Mutations in a nanobody against a DUF192 domain protein

The binder covers a surface made mostly of loops and rich in aromatic side chains on a DUF192 domain-containing protein from Syntrophothermus.

Target sequence: MLVINLTRNQVLAERAVYAGTFWSRFRGWMGKKTAEFGEALLLDPCRSVHTFWMRFPIDVVFVSADGLVVHVIEKMEPFRFSPVVRRAKLVIELPPGVVSRTGTRAGDRLMLQNSGGIFL

Starting nanobody (VHH) sequence: EVQLVESGGGLVQPGGSLRLSCAASGGTGRVPEWGWFRQAPGKEREFVAAINLVGGLTAYADSVKGRFTISADNSKNTAYLQMNSLKPEDTAVYYCAKLDPHRVGDWGQGTLVTVSS

Numbering is sequential along each chain and follows no antibody scheme. At the start, the binder's CDR3 makes backbone hydrogen bonds with target S48 and H50 and reaches target L43 and E93, both in strands. CDR2 gathers around target W53, while framework F37 and F47 meet target F52 and F81. All structures and binding outcomes here are computed predictions, not measurements. Each design mutates the best design so far and is compared with it. Mutated residues belong to the binder, and their contact partners to the target.

(1) P101G and H102T change CDR3, where P101 grazes R27, M30 and H50, and H102 lies among G28, W29, L41, L43 and M54, hydrogen-bonding to W29, H50 and E93. The pair seems to help predicted binding and is carried forward. T102 keeps the H50 and E93 bonds and the M54 contact, while G101 takes over a backbone bond to H50 from binder D100. Replacing proline frees an amide and loosens the backbone, which may let the loop settle against the target.

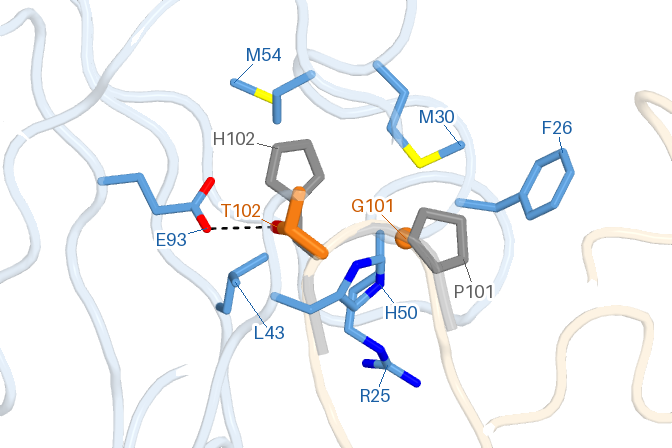
H102T and P101G near target M30, H50, M54 and E93, with old side chains gray, new ones orange and target residues blue. The close-ups each come from a single predicted structure, whose polar contacts are dashed; the text follows the consensus of the predictions, so the two can differ.

(2) T58P replaces a CDR2 residue that brushes W53, and R103D a CDR3 arginine that contacts C46, bonds to the P45 backbone and lies against the similarly charged R25. This form is predicted to grip the target far less tightly. No reliable bound structure emerges. Aspartate might complement R25, but it is short and cannot donate a side-chain hydrogen bond; proline may also distort CDR2.

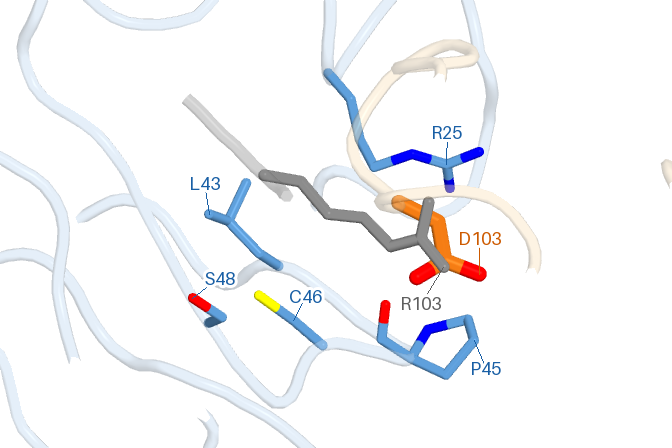
R103D, overlaid on the earlier pose, near target R25, P45 and C46.

(3) A50I and L57I alter CDR2, where A50 rests on F52 and W53, and L57 on W53. The predicted effect on binding is unfavorable. Both isoleucines keep those partners, but binder L99 loses F52, E33 loses F26, and A59 shifts from W53 to F52. Extra bulk at position 50 may displace neighboring contacts.

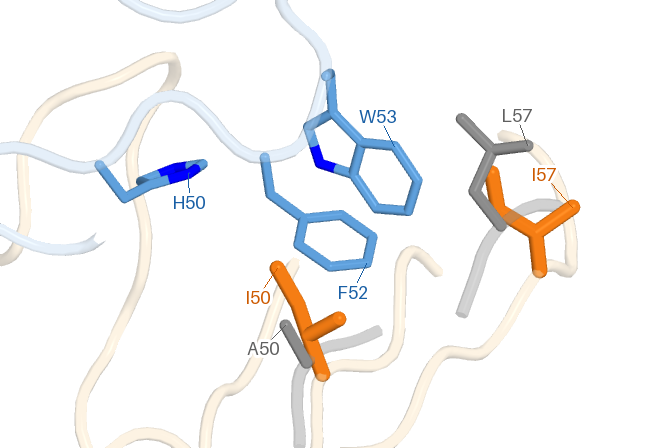
A50I and L57I beside target H50, F52 and W53.

(4) A59P changes a CDR2 alanine lying on W53, and R103K shortens the side chain next to R25, P45 and C46. In this binder, the pair does not appreciably alter predicted binding and is not retained. P59 meets F52 instead, and K103 leaves R25 but keeps C46 and the P45 bond. Lysine, also a long, positive donor, apparently covers arginine's role here.

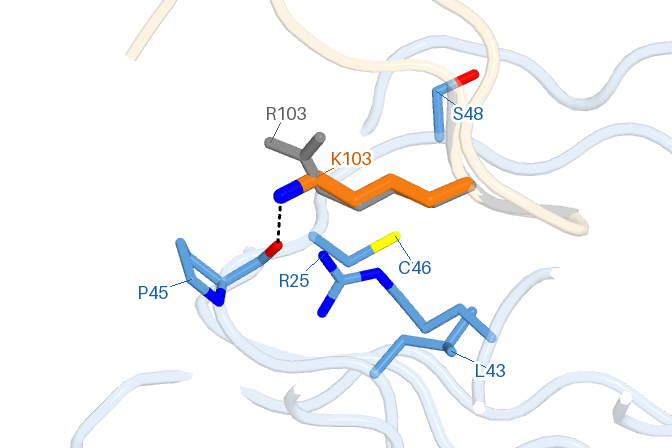
R103K near target R25, P45 and C46.

(5) D100Y and G101M act on CDR3, where D100 contacts F22 and forms a salt bridge with R25, and G101 bonds to H50. Predicted affinity goes down. Both new residues reach A19, and M101 adds W23 and F26 while keeping the H50 bond. However, the salt bridge disappears, as do contacts from binder P32 to F22 and from E33 and V54 to F26. The larger side chains probably rearrange this target loop.

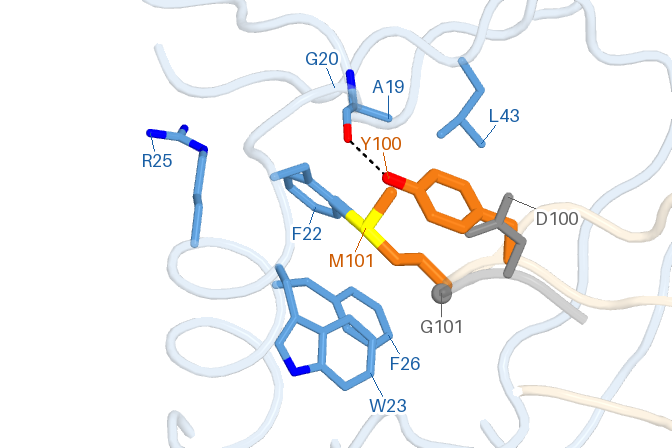
G101M and D100Y near target A19, F22, W23, R25 and F26.

(6) A59Y enlarges the alanine on W53, and G101I the glycine bonded to H50. Compared with the best design so far, they produce much looser predicted binding. The complex cannot be modelled with confidence. A branched side chain may not fit at 101, though tyrosine could also crowd the aromatic patch.

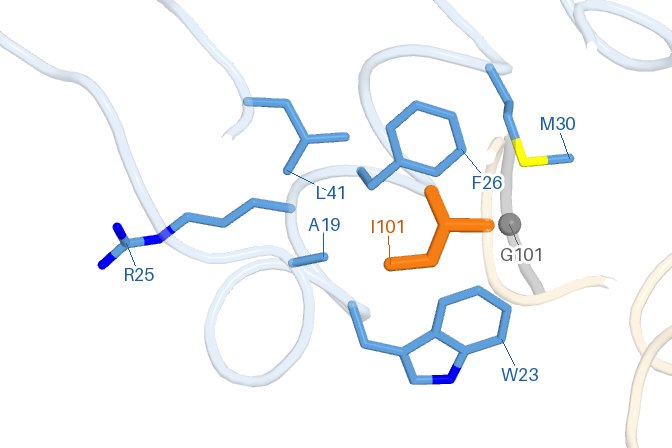
G101I near target W23, R25, F26 and M30.

(7) L57D replaces the leucine on W53, and L99F the CDR3 leucine against H50 and F52. The pair seems to hurt predicted binding severely. With no dependable structure, the cause is uncertain: phenylalanine may be too large for its site, or aspartate poorly suited to a tryptophan face.

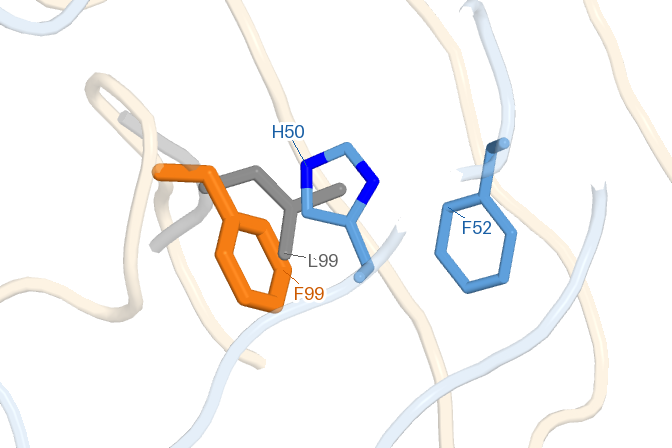
L99F, overlaid on the earlier pose, beside target H50 and F52.

(8) L99Q makes that same leucine polar, while R103K again changes the arginine at P45 and C46. This form is expected to hold the target far less tightly, and its placement is unresolved. Since lysine was tolerated in design 4, glutamine is the likelier cause, suggesting that the rings of H50 and F52 prefer a nonpolar neighbor.

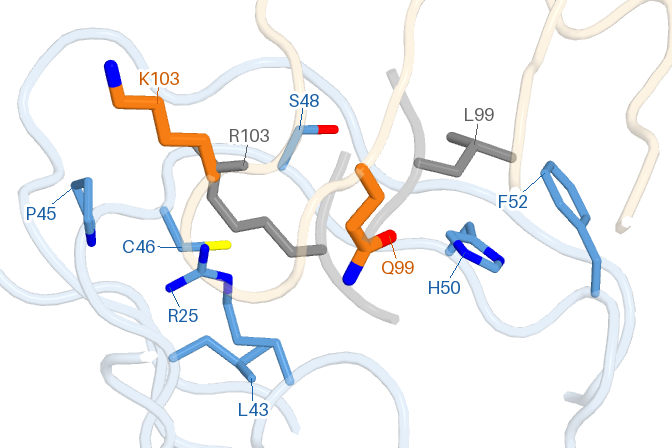
R103K and L99Q, overlaid on the earlier pose, near target P45, C46, H50 and F52.

(9) E33I replaces a CDR1 glutamate touching F26, and A50V the alanine on F52 and W53. The computed verdict on binding is strongly unfavorable. No trustworthy arrangement is found. Both new side chains branch near the backbone and may crowd the aromatic rings, but their effects cannot be separated.

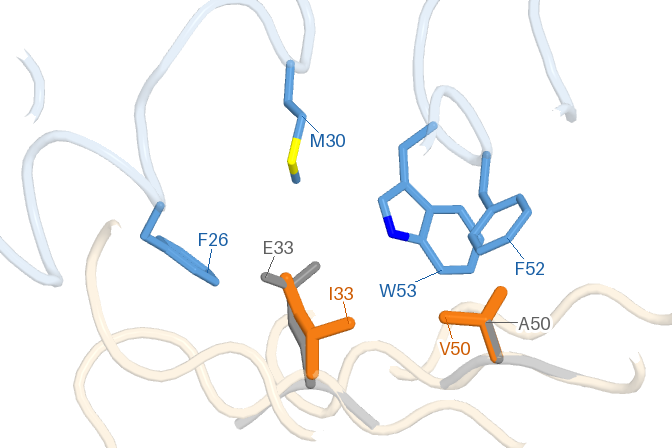
E33I and A50V, overlaid on the earlier pose, near target F26, F52 and W53.

(10) P32L changes a CDR1 proline resting on F22, and A50M lengthens the alanine on F52 and W53. Together they reduce predicted binding. L32 keeps F22 and M50 adds H50, among other gains, but binder N52 loses W53 and L99 loses F52. As with isoleucine, a larger residue at 50 appears to intrude on its neighbors.

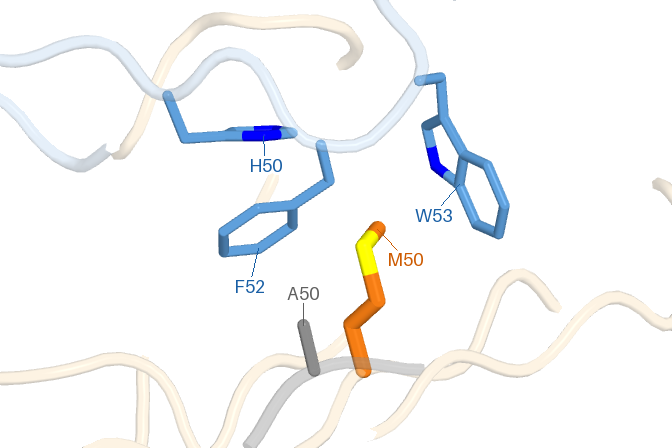
A50M beside target H50, F52 and W53.

(11) G101P restores proline at the residue bonded to H50, and T102G removes the side chain that meets M54 and E93. Predicted affinity falls steeply, leaving no credible complex. Proline lacks an amide hydrogen and glycine has no hydroxyl to offer E93, so both may undermine the CDR3 anchor.

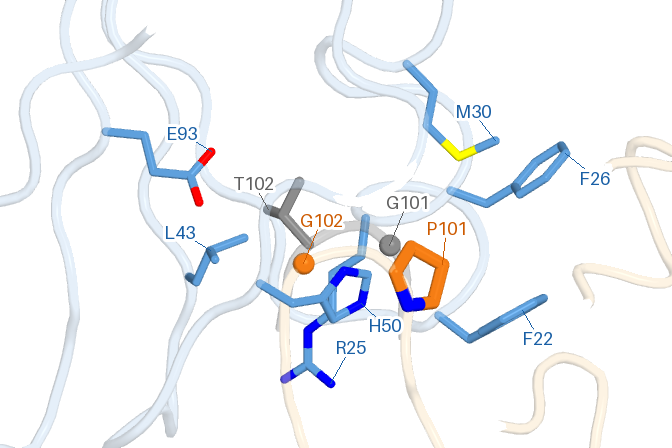
T102G and G101P near target F26, M30, H50 and E93.

(12) E33D shortens the glutamate on F26, and D100S replaces the aspartate that touches F22 and pairs with R25. The result is tighter predicted binding, and both mutations are kept. D33 only skims W53, while S100 bonds to the W23 backbone. Binder G101 gains a backbone-to-backbone bond with F26, T102 now leans on H50, and R103 no longer sits near the positive R25. This closer backbone fit plausibly outweighs the lost salt bridge and the lost contacts of binder P32 and V54.

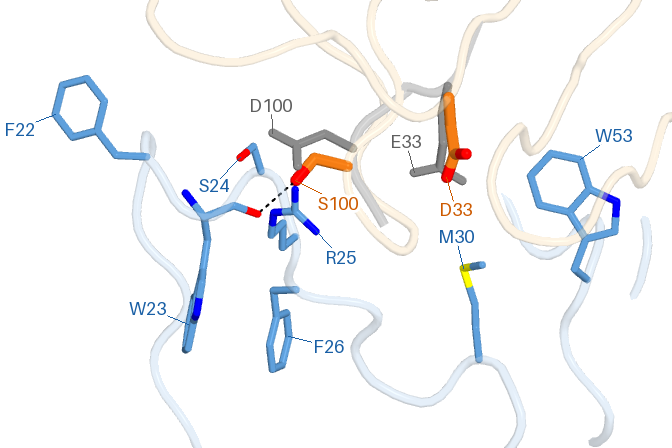
D100S and E33D near target W23, R25, F26 and W53.

(13) V54L extends a CDR2 valine touching R27, and G101N adds a side chain to the glycine bonded to F26 and H50. The pair seems to hurt predicted binding greatly. L54 finds no lasting partner. N101 still bonds to both residues, although the F26 link is no longer backbone to backbone. These modest changes do not fully explain so large a loss.

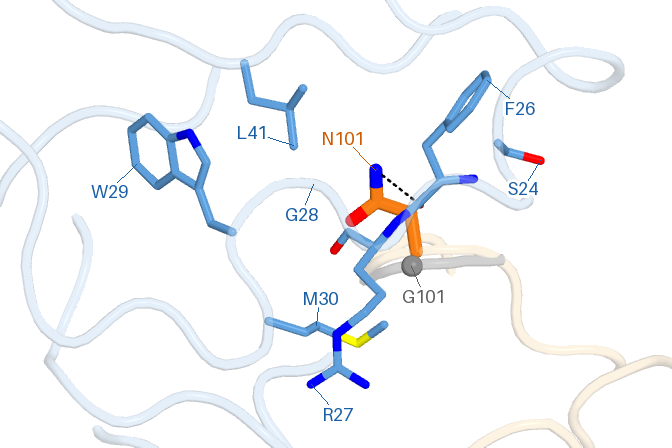
G101N near target F26, R27, G28 and M30.

(14) P32Y alone replaces the CDR1 proline, which now only grazes S24. The tyrosine form is predicted to grip the target more tightly and becomes the best design so far. Y32 lies against S24 and R25. Its broad ring probably supplies surface that proline could not, and aromatic rings pair well with arginine.

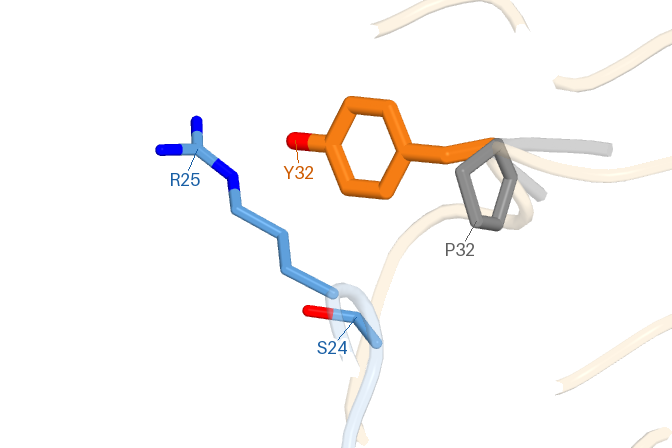
P32Y beside target S24 and R25.

(15) L57P alone changes the CDR2 leucine on W53. Its predicted effect on binding is neutral, and it is not adopted. P57 keeps that contact and adds a backbone hydrogen bond to W53, which binder L99 now also touches. Leucine thus appears dispensable, and the additions bring no evident benefit.

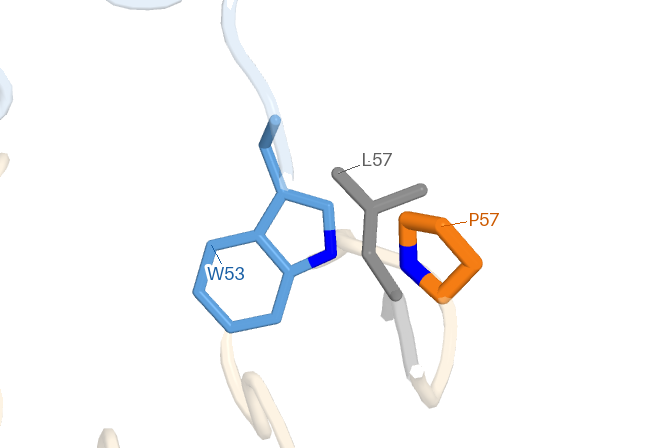
L57P beside target W53.

(16) T28L changes a CDR1 threonine with no persistent target partner, and L57G removes the side chain on W53. The pair boosts predicted binding and is carried forward. L28 bonds to S24 through its backbone, while G57 scarcely reaches W53. Binder S100 and R103 now contact F22, and K98 bonds to its backbone. The gain may come from better enclosure of that loop, though neither mutation is isolated.

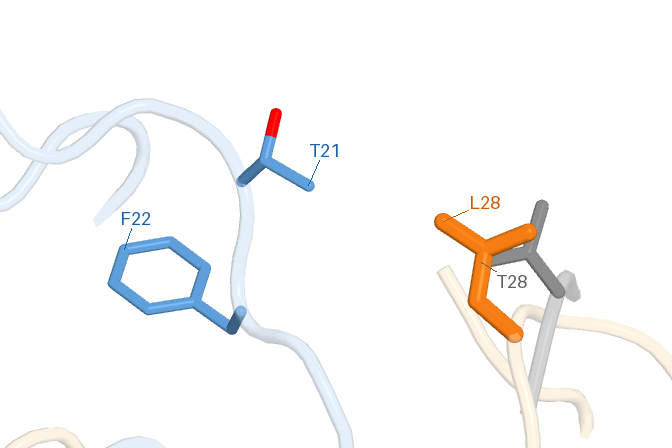
T28L near target T21 and F22.

(17) N52D changes a CDR2 asparagine on W53, and R103H the arginine that meets F22, C46 and the P45 backbone. Expected affinity goes down. Both keep their partners, D52 adds a salt bridge with R27, and binder S100 gains F26. The contacts do not account for the decline.

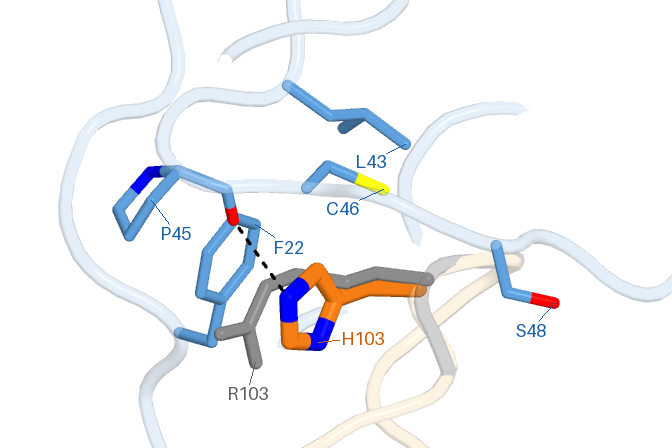
R103H near target F22, P45 and C46.

(18) I51V trims a CDR2 residue at the edge of W53, and L99R places a charge where leucine meets H50. They produce far looser predicted binding, with no well-defined complex. Arginine is the more suspect, being large and positive near the target's own arginines, and every substitution tried at 99 has accompanied a large loss.

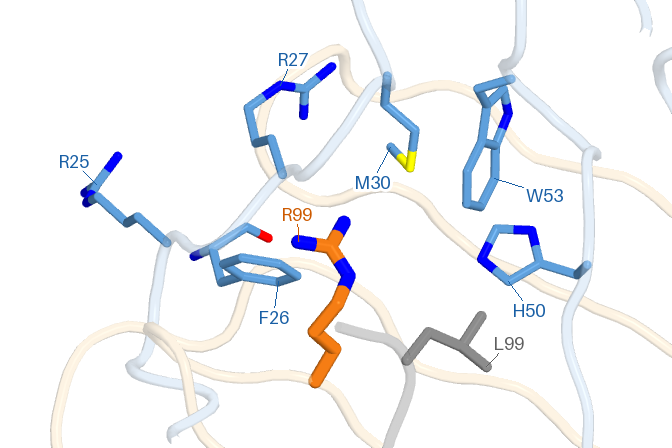
L99R, overlaid on the earlier pose, near target R25, R27 and H50.

(19) Y32E replaces the ring on S24 and R25, and R103K the arginine on F22, P45 and C46. The pair seems to hurt predicted binding. E32 forms a salt bridge with R25, but K103 loses F22, and the bonds from binder L28 and R30 to S24 and from K98 to F22 disappear. The charge pair apparently cannot replace this broader hold on the loop.

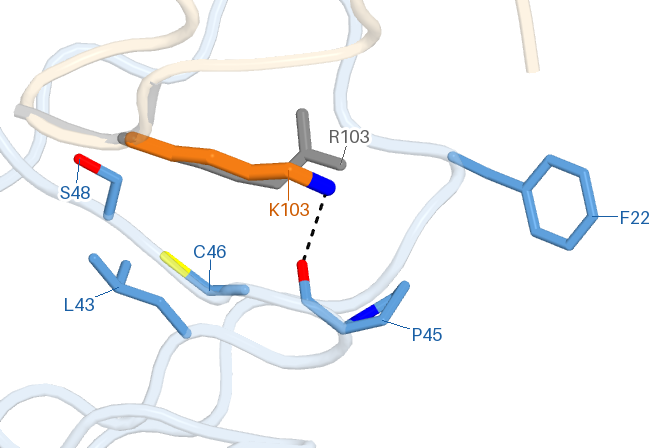
R103K near target F22, P45 and C46.

The best design overall is design 16, which carries T28L, P32Y, E33D, L57G, D100S, P101G and H102T. It is predicted to bind far better than the starting nanobody, with a confidently modelled interface.

Its sequence: EVQLVESGGGLVQPGGSLRLSCAASGGLGRVYDWGWFRQAPGKEREFVAAINLVGGGTAYADSVKGRFTISADNSKNTAYLQMNSLKPEDTAVYYCAKLSGTRVGDWGQGTLVTVSS

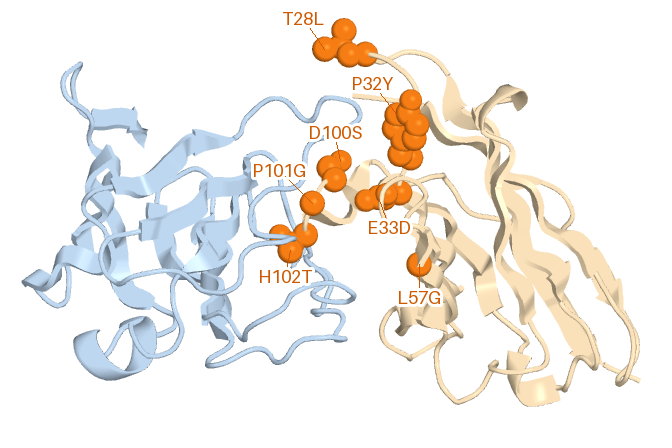
The final complex, with the target pale blue, the binder pale orange and side chains that differ from the start as orange spheres.

The predictions favor a CDR3 that lies backbone to backbone with the target, joining binder G101 to F26, T102 to H50 and V104 to S48. They favor leucine at 99, a small polar serine at 100, glycine at 101, threonine at 102 to bond with E93, and a long, positive residue at 103, preferably arginine, to reach F22, P45 and C46. In CDR1, tyrosine at 32 suits S24 and R25, and is the only improvement tested alone. Target F52, W53 and F81 are covered by a small alanine at binder position 50, together with N52 and the framework aromatics F37, F47 and W107, while position 57 needs no large side chain.

Although the evidence comes from paired mutations, the predictions argue against enlarging binder positions 50 and 101 or replacing L99. They also give little reason to pursue charge pairs with the target's arginines: designs that gain a salt bridge to R25 or R27 fare worse, whereas one that gives up a salt bridge and gains backbone hydrogen bonds fares better.